Nanobody design against a Streptosporangiaceae acyl carrier protein

The target is an acyl carrier protein from Streptosporangiaceae, possibly one domain of a larger protein. The site is mostly helical. It takes in the target's I37 and E38, the stretch from Y42 to E55, and a run of loop and helix from D59 to T72. The binder is a 125-residue nanobody, numbered sequentially along its chain. All structures and binding effects here are computational predictions, with no experimental measurements behind them.

Target sequence: MSSEARADQDVRARIRSIILQVAPNPEGVRASETRLIEDLGYHSLALLELGFTMEDEFDLPPLDQAQVQHITTVEEVEDLVLDLLRASAEG

Starting nanobody: EVQLVESGGGLVQPGGSLRLSCAASGFTPGDYADAWFRQAPGKEREGVSGINPEDGSTYYADSVKGRFTISSDNAKNTVYLQMNSLRPEDTAVYYCARLVITELPSGGYKIDAYWGKGTLVTVSS

Structure prediction before any mutation:
């Protein structure tokens, strides 16, 4: 495994840890794709708290409607955060 | 048409208090939470506080805990931010936001965020 792939997996593990820490029902995690609302019980306030926590933890710019509108799974949150981190490093 | 309208901003001395209001209109009932964000000049927007109006659950950023209180009046569809012990670093434009979860006919969900235009708070001698 390359150093870059390992670094990405470490970031994903950190993101997953935060998602479960904020989750109303962390026991709903699945071996397959875990959904924020249906599986982990996220409601609107929990989603706001997750957003605040991610922005603070990773120094992200404010997320807009288009970036978050269709996010439904843990992996999609991971992908979004990794994309934003890569965009900051490149630009 | 959905709207969030902030009011109550102004100039206040350090140690003073100010109460912000956010009136919501045009929204249908459903799963939502309201929040306050702020943006100081030259800085990124940051979260301040959030509330679930149905059960009164709240969230506060560490920088405002113990000084700021979020509350809601469901009959007026209005959320408030009581700001006490204000400091110069609290100077910012304060924005009201509402995050709405909508169940889709297919059985999934959609997340929408709505923003007001902001109200300026200046904490200065």
């Amino acid at each position: 495994m390359s150093s870059e792939a390992r670094a990405d997996q470490d970031v994903r593990a950190r993101i997953r840890s935060i998602i479960l820490q904020v989750a109303p029902n962390p026991e709903g995690v699945r071996a397959s794709e875990t959904r924020l609302i249906e599986d982990l019980g996220y409601h609107s306030l929990a989603l706001l708290e997750l957003g605040f926590t991610m922005e603070d933890e990773f120094d992200l710019p404010p997320l807009d409607q288009a970036q978050v509108q269709h996010i439904t799974t843990v992996e999609e949150v991971e992908d979004l955060v990794l994309d934003l981190l890569r965009a900051s490093a490149e630009g | 048409e959905v709207q969030l309208v902030e009011s109550g901003g102004g100039l206040v001395q350090p140690g003073g208090s100010l109460r912000l209001s956010c009136a919501a209109s045009g929204f249908t009932p459903g799963d939502y939470a309201d929040a306050w964000f702020r943006q100081a000049p030259g800085k990124e927007r940051e979260g301040v506080s959030g509330i679930n109006p149905e059960d009164g659950s709240t969230y506060y950023a560490d920088s405002v805990k113990g000084r700021f209180t979020i509350s809601s009046d469901n009959a007026k569809n209005t959320v408030y931010l009581q700001m006490n012990s204000l400091r110069p670093e609290d100077t910012a434009v304060y924005y009201c936001a509402r995050l709405v979860i909508t169940e889709l006919p297919s059985g999934g969900y959609k997340i929408d965020a709505y923003w007001g235009k902001g109200t300026l708070v200046t904490v200065s001698s």

In the starting model, the nanobody's CDR1 meets the target's S44, L45 and L48, and CDR2 covers L45, E49 and F52. CDR3 spreads over I37, E38, H43, S44, L47 and L48 and makes hydrogen bonds to Q65 and Q69, while the framework reaches F52 and P62. Every edit is to the nanobody, and each candidate is built on, and compared with, the best design so far.

The first candidate, Y59->M/D112->S, comes out ahead in the prediction. In CDR2, Y59 lies against the target's E49 and F52, and M59 keeps both while adding L45 and L48. A flexible, nonpolar methionine plausibly follows this leucine-rich surface better than a rigid ring. In CDR3, S112 gives up the aspartate's hydrogen bonds to the target's Q65 and Q69 and only grazes Q65 and V68. The nanobody's K110 and I111 also lose contacts with Q69, while its A33 gains the target's L48 and its F37 and W115 gain P62. This candidate alone cannot divide the credit between the edits, and both are carried forward.

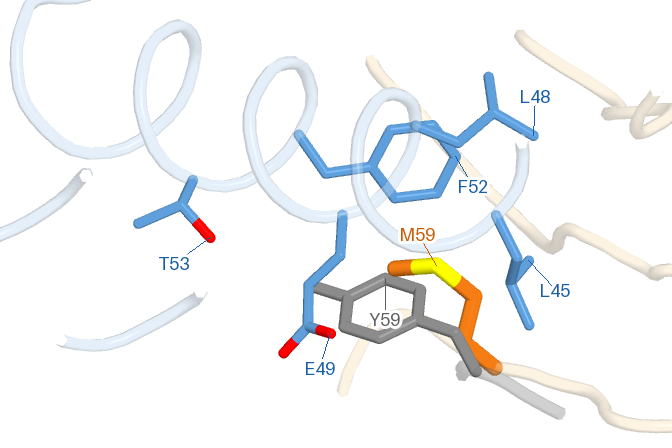
Y59->M near the target's L45, L48, E49 and F52, with the old side chain gray, the new one orange and target residues blue. Each close-up shows one of several predicted models, with close polar atoms joined by dashes; the description keeps to bonds found in a majority of the models.

Y32->F, in CDR1, is predicted to be harmless, with no real gain either. Both residues hydrogen bond to the target's S44 through their backbone, so the tyrosine hydroxyl appears to add little to the interface. Y32 stays.

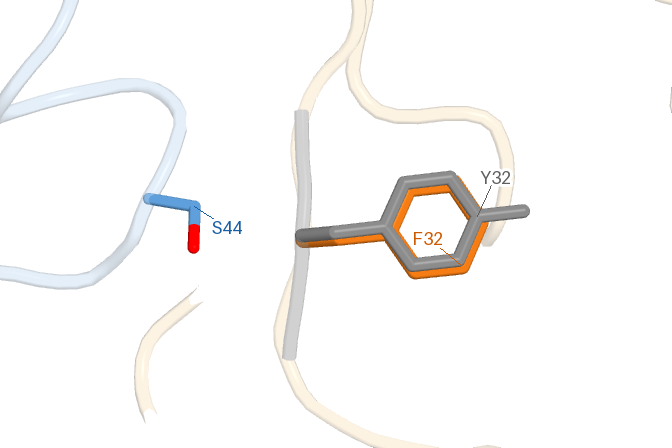
Y32->F beside the target's S44.

G50->L, in CDR2, falls far behind in the prediction, and the complex can no longer be modelled with confidence. G50 sits just within reach of the target's L45 and F52. That may look like room to fill, but a leucine probably needs more space than there is between the two proteins. The glycine is retained.

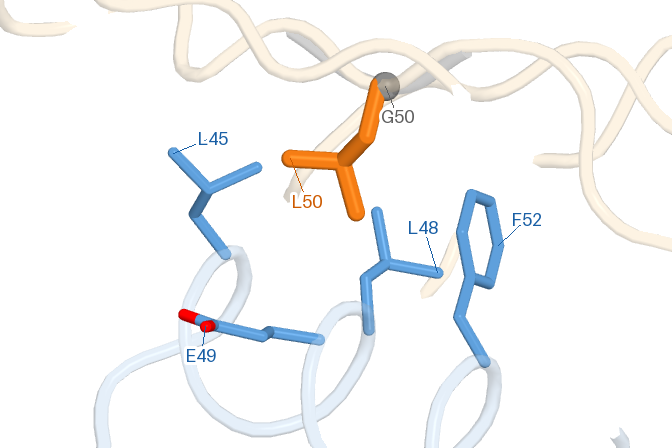
G50->L laid onto the earlier design's pose, with the target's L45, L48, E49 and F52.

The reversion M59->Y is predicted to be harmful. The tyrosine still meets the target's E49 and F52 but loses L45 and L48. Because S112 remains in place, this comparison shows that methionine helps in its own right, most likely by covering the two leucines. M59 remains.

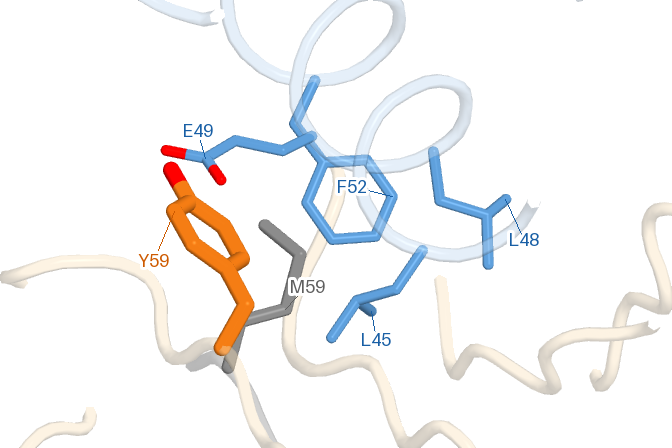
M59->Y with the target's L45, L48, E49 and F52.

Next door in CDR2, T58->K leaves the prediction about level. Threonine and lysine alike have only a glancing contact with the target's L45, and the added positive charge finds no partner on the target. The edit is not taken up.

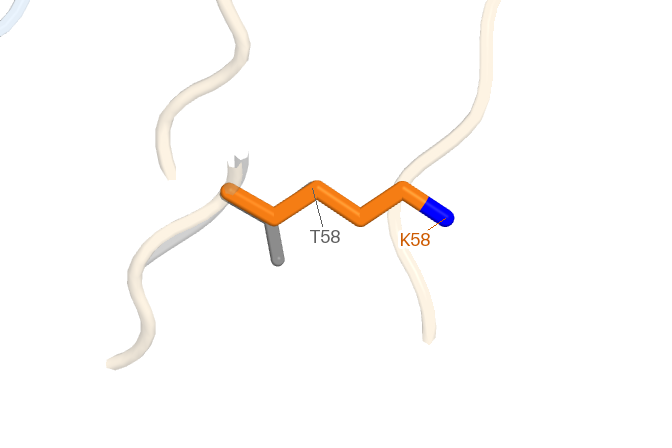
T58->K, with no target residue close enough to be drawn.

The pair A35->P/I101->L comes out behind in the prediction. In CDR1, P35 keeps the alanine's contact with the target's L48 and adds F52. In CDR3, L101 keeps I37, H43 and L47 but loses the isoleucine's contact with S44. The nanobody's D31 and I111 pick up contacts with the target's S44 and Q69 respectively, while its A33 loses L48, F37 loses P62 and N52 loses L45. Proline may strain the backbone, or leucine may fit less closely, and the two effects cannot be separated. Neither edit is kept.

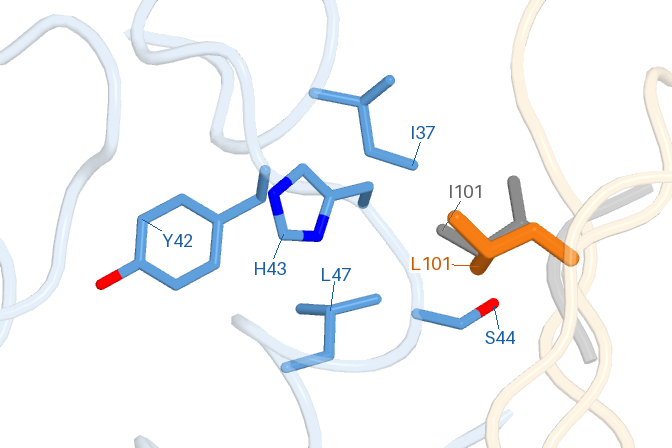
I101->L among the target's I37, Y42, H43, S44 and L47.

For Y109->Q, in CDR3, the predicted effect is harmful. The tyrosine spans the target's I37 and E38, whereas glutamine reaches only I37. The nanobody's K110 regains the target's Q69, but its W115 loses P62. A broad aromatic ring seems to cover this edge of the site better than a narrow polar side chain, and Y109 stays.

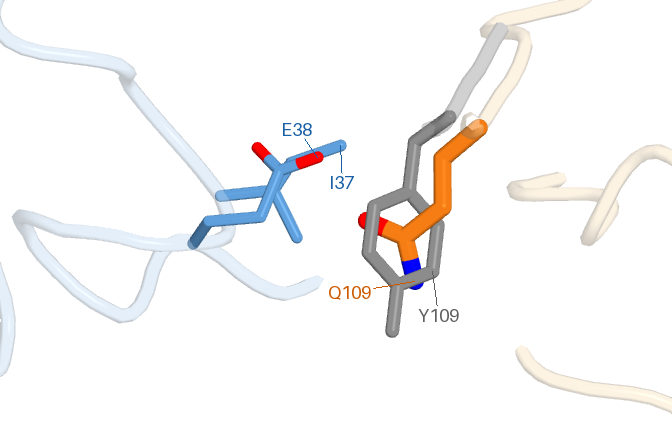
Y109->Q beside the target's I37 and E38.

I111->L, also in CDR3, ends up behind in the prediction. In the best design so far, I111 rests against the target's I37, L47 and V68. Leucine keeps the last two and gains a backbone hydrogen bond to Q65, but loses I37. Farther off, the nanobody's D31 loses a hydrogen bond to the backbone of the target's S44, its F37 loses P62 and its M59 loses L48. The two side chains are the same size, so the position of the branch probably matters to how the nanobody seats. Isoleucine is retained.

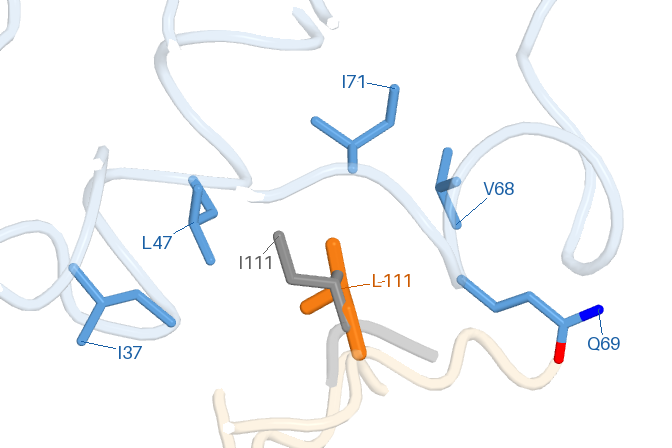
I111->L with the target's I37, L47, V68, Q69 and I71.

A33->S, in CDR1, is predicted to be helpful. The alanine nestles against the target's S44, L45 and L48. Serine keeps all three and adds hydrogen bonds to S44, through both its backbone and its side chain, and to the backbone of L45. The nanobody's D31 gives up two of its bonds to S44, so the network partly shifts to position 33. The target's S44 and L45 lie at the start of a helix, where backbone NH groups often lack partners, and a small hydroxyl is well suited to such a spot. S33 joins M59 and S112 in the best design so far.

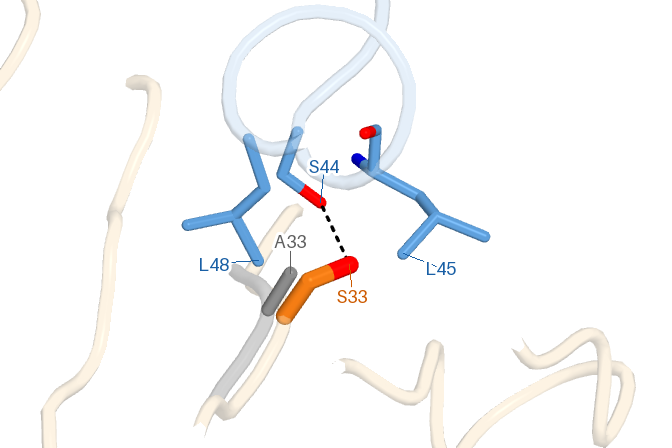
A33->S against the target's S44, L45 and L48.

With S33->P, the candidate comes out far behind in the prediction and has no reliable binding pose. Proline has neither a hydroxyl nor a backbone NH, so it cannot reproduce the serine's bonds to the target's S44 and L45. Alanine managed without the hydroxyl, which points to the ring's bulk or its constraint on the backbone as the larger problem. S33 stays.

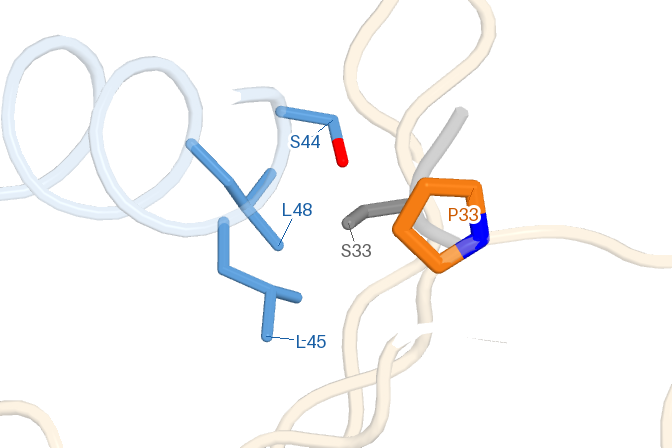
S33->P with the target's S44, L45 and L48.

S33->N/L99->I is predicted to be very harmful, and again no trustworthy complex emerges. Asparagine can form hydrogen bonds but takes more room than serine beside the target's S44 and L45. In CDR3, L99 lies against the target's S44, L47 and L48, and isoleucine moves its branch closer to the backbone. Either edit could disturb this shared patch, and both are dropped.

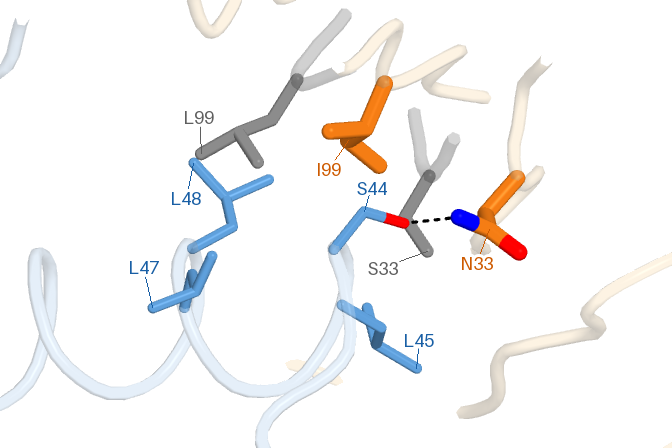
S33->N/L99->I around the target's S44, L45, L47 and L48.

I111->F lands far behind in the prediction. In the model that includes S33, I111 contacts only the target's L47. Phenylalanine extends to V68 and I71 as well, while the nanobody's L99 loses the target's S44. The ring may be wedging CDR3 out of its preferred position, so touching more of the target need not mean a better fit. Like the leucine result, this suggests a need for isoleucine's particular shape, and I111 is kept.

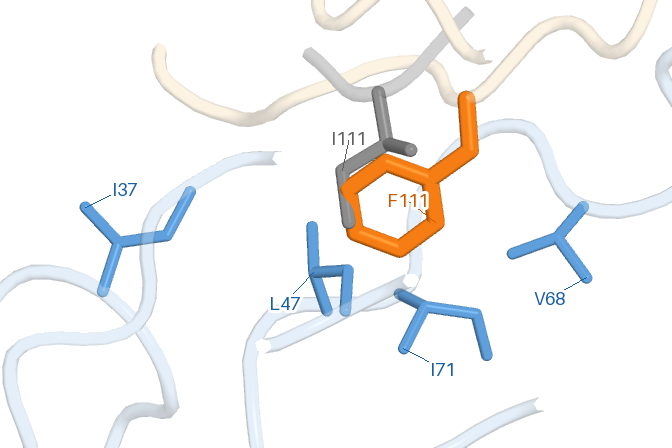
I111->F with the target's I37, L47, V68 and I71.

D34->V, in CDR1, makes little difference to the prediction. Either residue only brushes the target's L48. The nanobody's D31 gains a closer contact with the target's S44 and a bond to its backbone, without a clear benefit. Position 34 seems to contribute little directly, and the aspartate remains.

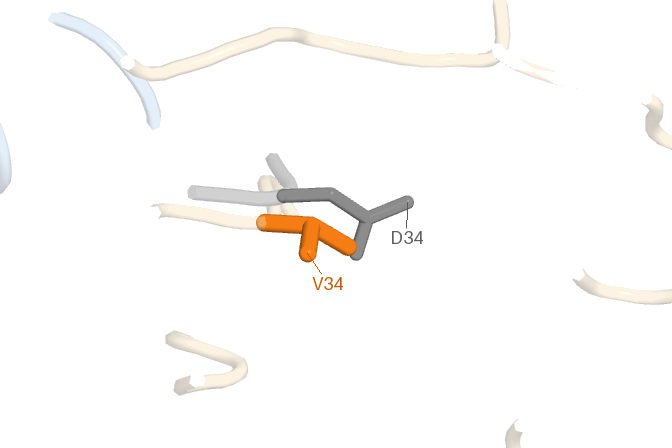
D34->V, with no target residue near enough to be shown.

The CDR3 pair I101->L/I111->G is predicted to be severely harmful, leaving the nanobody without a dependable pose. I101 normally contacts the target's I37, H43, S44 and L47, and I111 also leans on L47. Glycine removes one of these nonpolar side chains and loosens the loop, while leucine reshapes the other. Losing cover over L47 is a plausible cause, though neither edit is tested alone here. Both isoleucines stay.

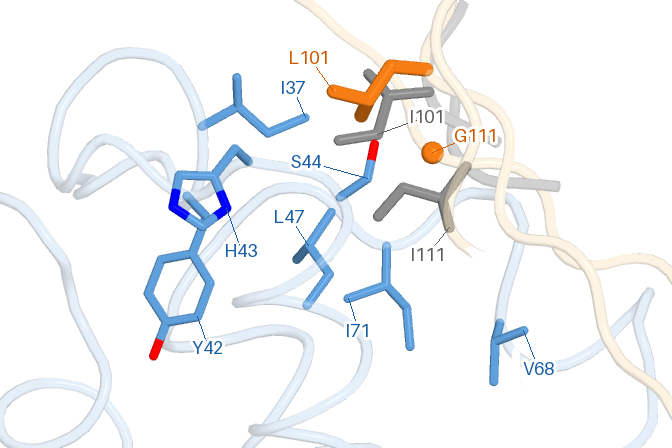
I101->L/I111->G with the target's I37, Y42, H43, S44, L47, V68 and I71.

S33->L also trails far behind in the prediction, with no convincing placement on the target. Leucine might seem a natural partner for the target's L45 and L48, but it is much larger than serine and lacks its hydroxyl. Taken together, the variants at position 33 suggest a tight space that admits alanine or serine and rewards the one that can hydrogen bond. Serine is retained.

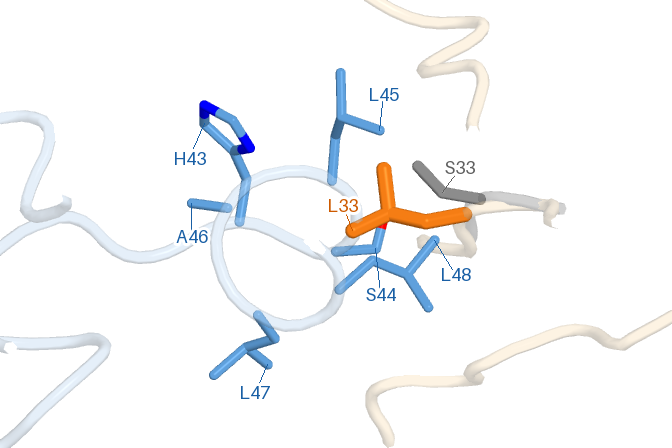
S33->L laid onto the earlier design's pose, beside the target's H43 through L48.

The reversion S112->D is predicted to be harmful. Serine scarcely reaches the target's Q65, while aspartate both lies against it and hydrogen bonds to it, so the contacts do not explain the result. One possibility is that partly burying a charge costs more than the bond repays. The comparison does show that serine is favored here in its own right, and S112 stays.

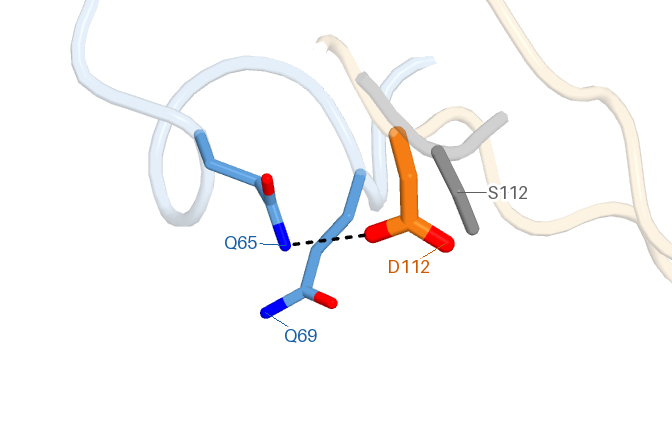
S112->D near the target's Q65 and Q69.

A113->L, in CDR3, comes out ahead in the prediction. Alanine and leucine make the same backbone hydrogen bond to the target's Q65, so the residue's own contacts do not account for the gain. The larger nonpolar side chain may steady the base of the loop. The edit is carried forward.

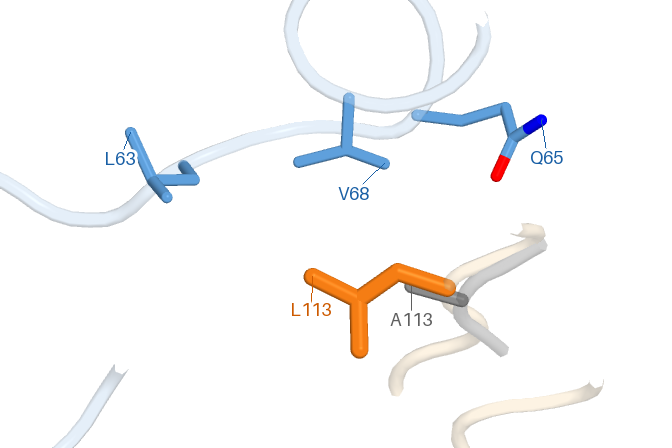
A113->L near the target's L63, Q65 and V68.

The best design overall carries A33->S/Y59->M/D112->S/A113->L. It comes out far ahead of the starting nanobody in the prediction, and its interface is modelled with confidence.

Final nanobody: EVQLVESGGGLVQPGGSLRLSCAASGFTPGDYSDAWFRQAPGKEREGVSGINPEDGSTMYADSVKGRFTISSDNAKNTVYLQMNSLRPEDTAVYYCARLVITELPSGGYKISLYWGKGTLVTVSS

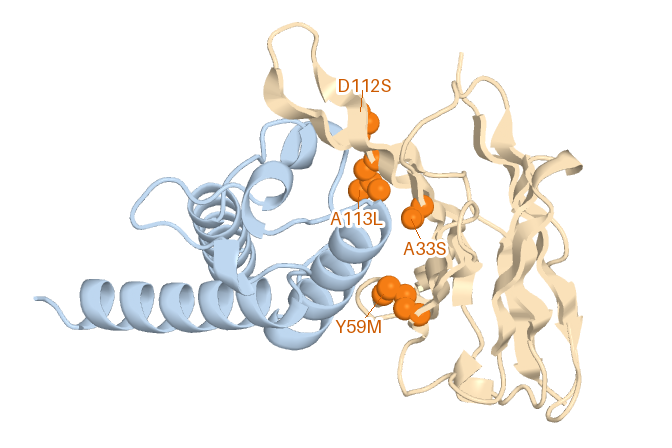
The final complex, with the target pale blue, the nanobody pale orange and the side chains that differ from the start as orange spheres.

The predictions favor a binder that pairs small polar contacts at the target's S44 with well-fitted nonpolar cover over L45, L47, L48 and F52. On the nanobody, that means serine at 33, bonding to the target's S44 and the L45 backbone with support at S44 from D31 and the Y32 backbone. It also means flexible methionine at 59, lying across the target's L45, L48, E49 and F52. In CDR3, the predictions favor isoleucine at 111 against the target's L47, aromatic tyrosine at 109 over I37 and E38, serine at 112, and leucine at 113 with its backbone bonded to Q65. The nanobody's L99 and I101 cover the target's S44 and L47 and are sensible to keep, although they were only changed alongside other edits.

The predictions disfavor bulk at nanobody positions 33 and 50, proline at 33, tyrosine at 59, glutamine at 109, leucine or phenylalanine at 111, and aspartate at 112. Positions 32, 34 and 58 each tolerate the one substitution tried, without gain. On this target, the predictions favor side chains that fit the available space, and extra contacts alone are an unreliable guide.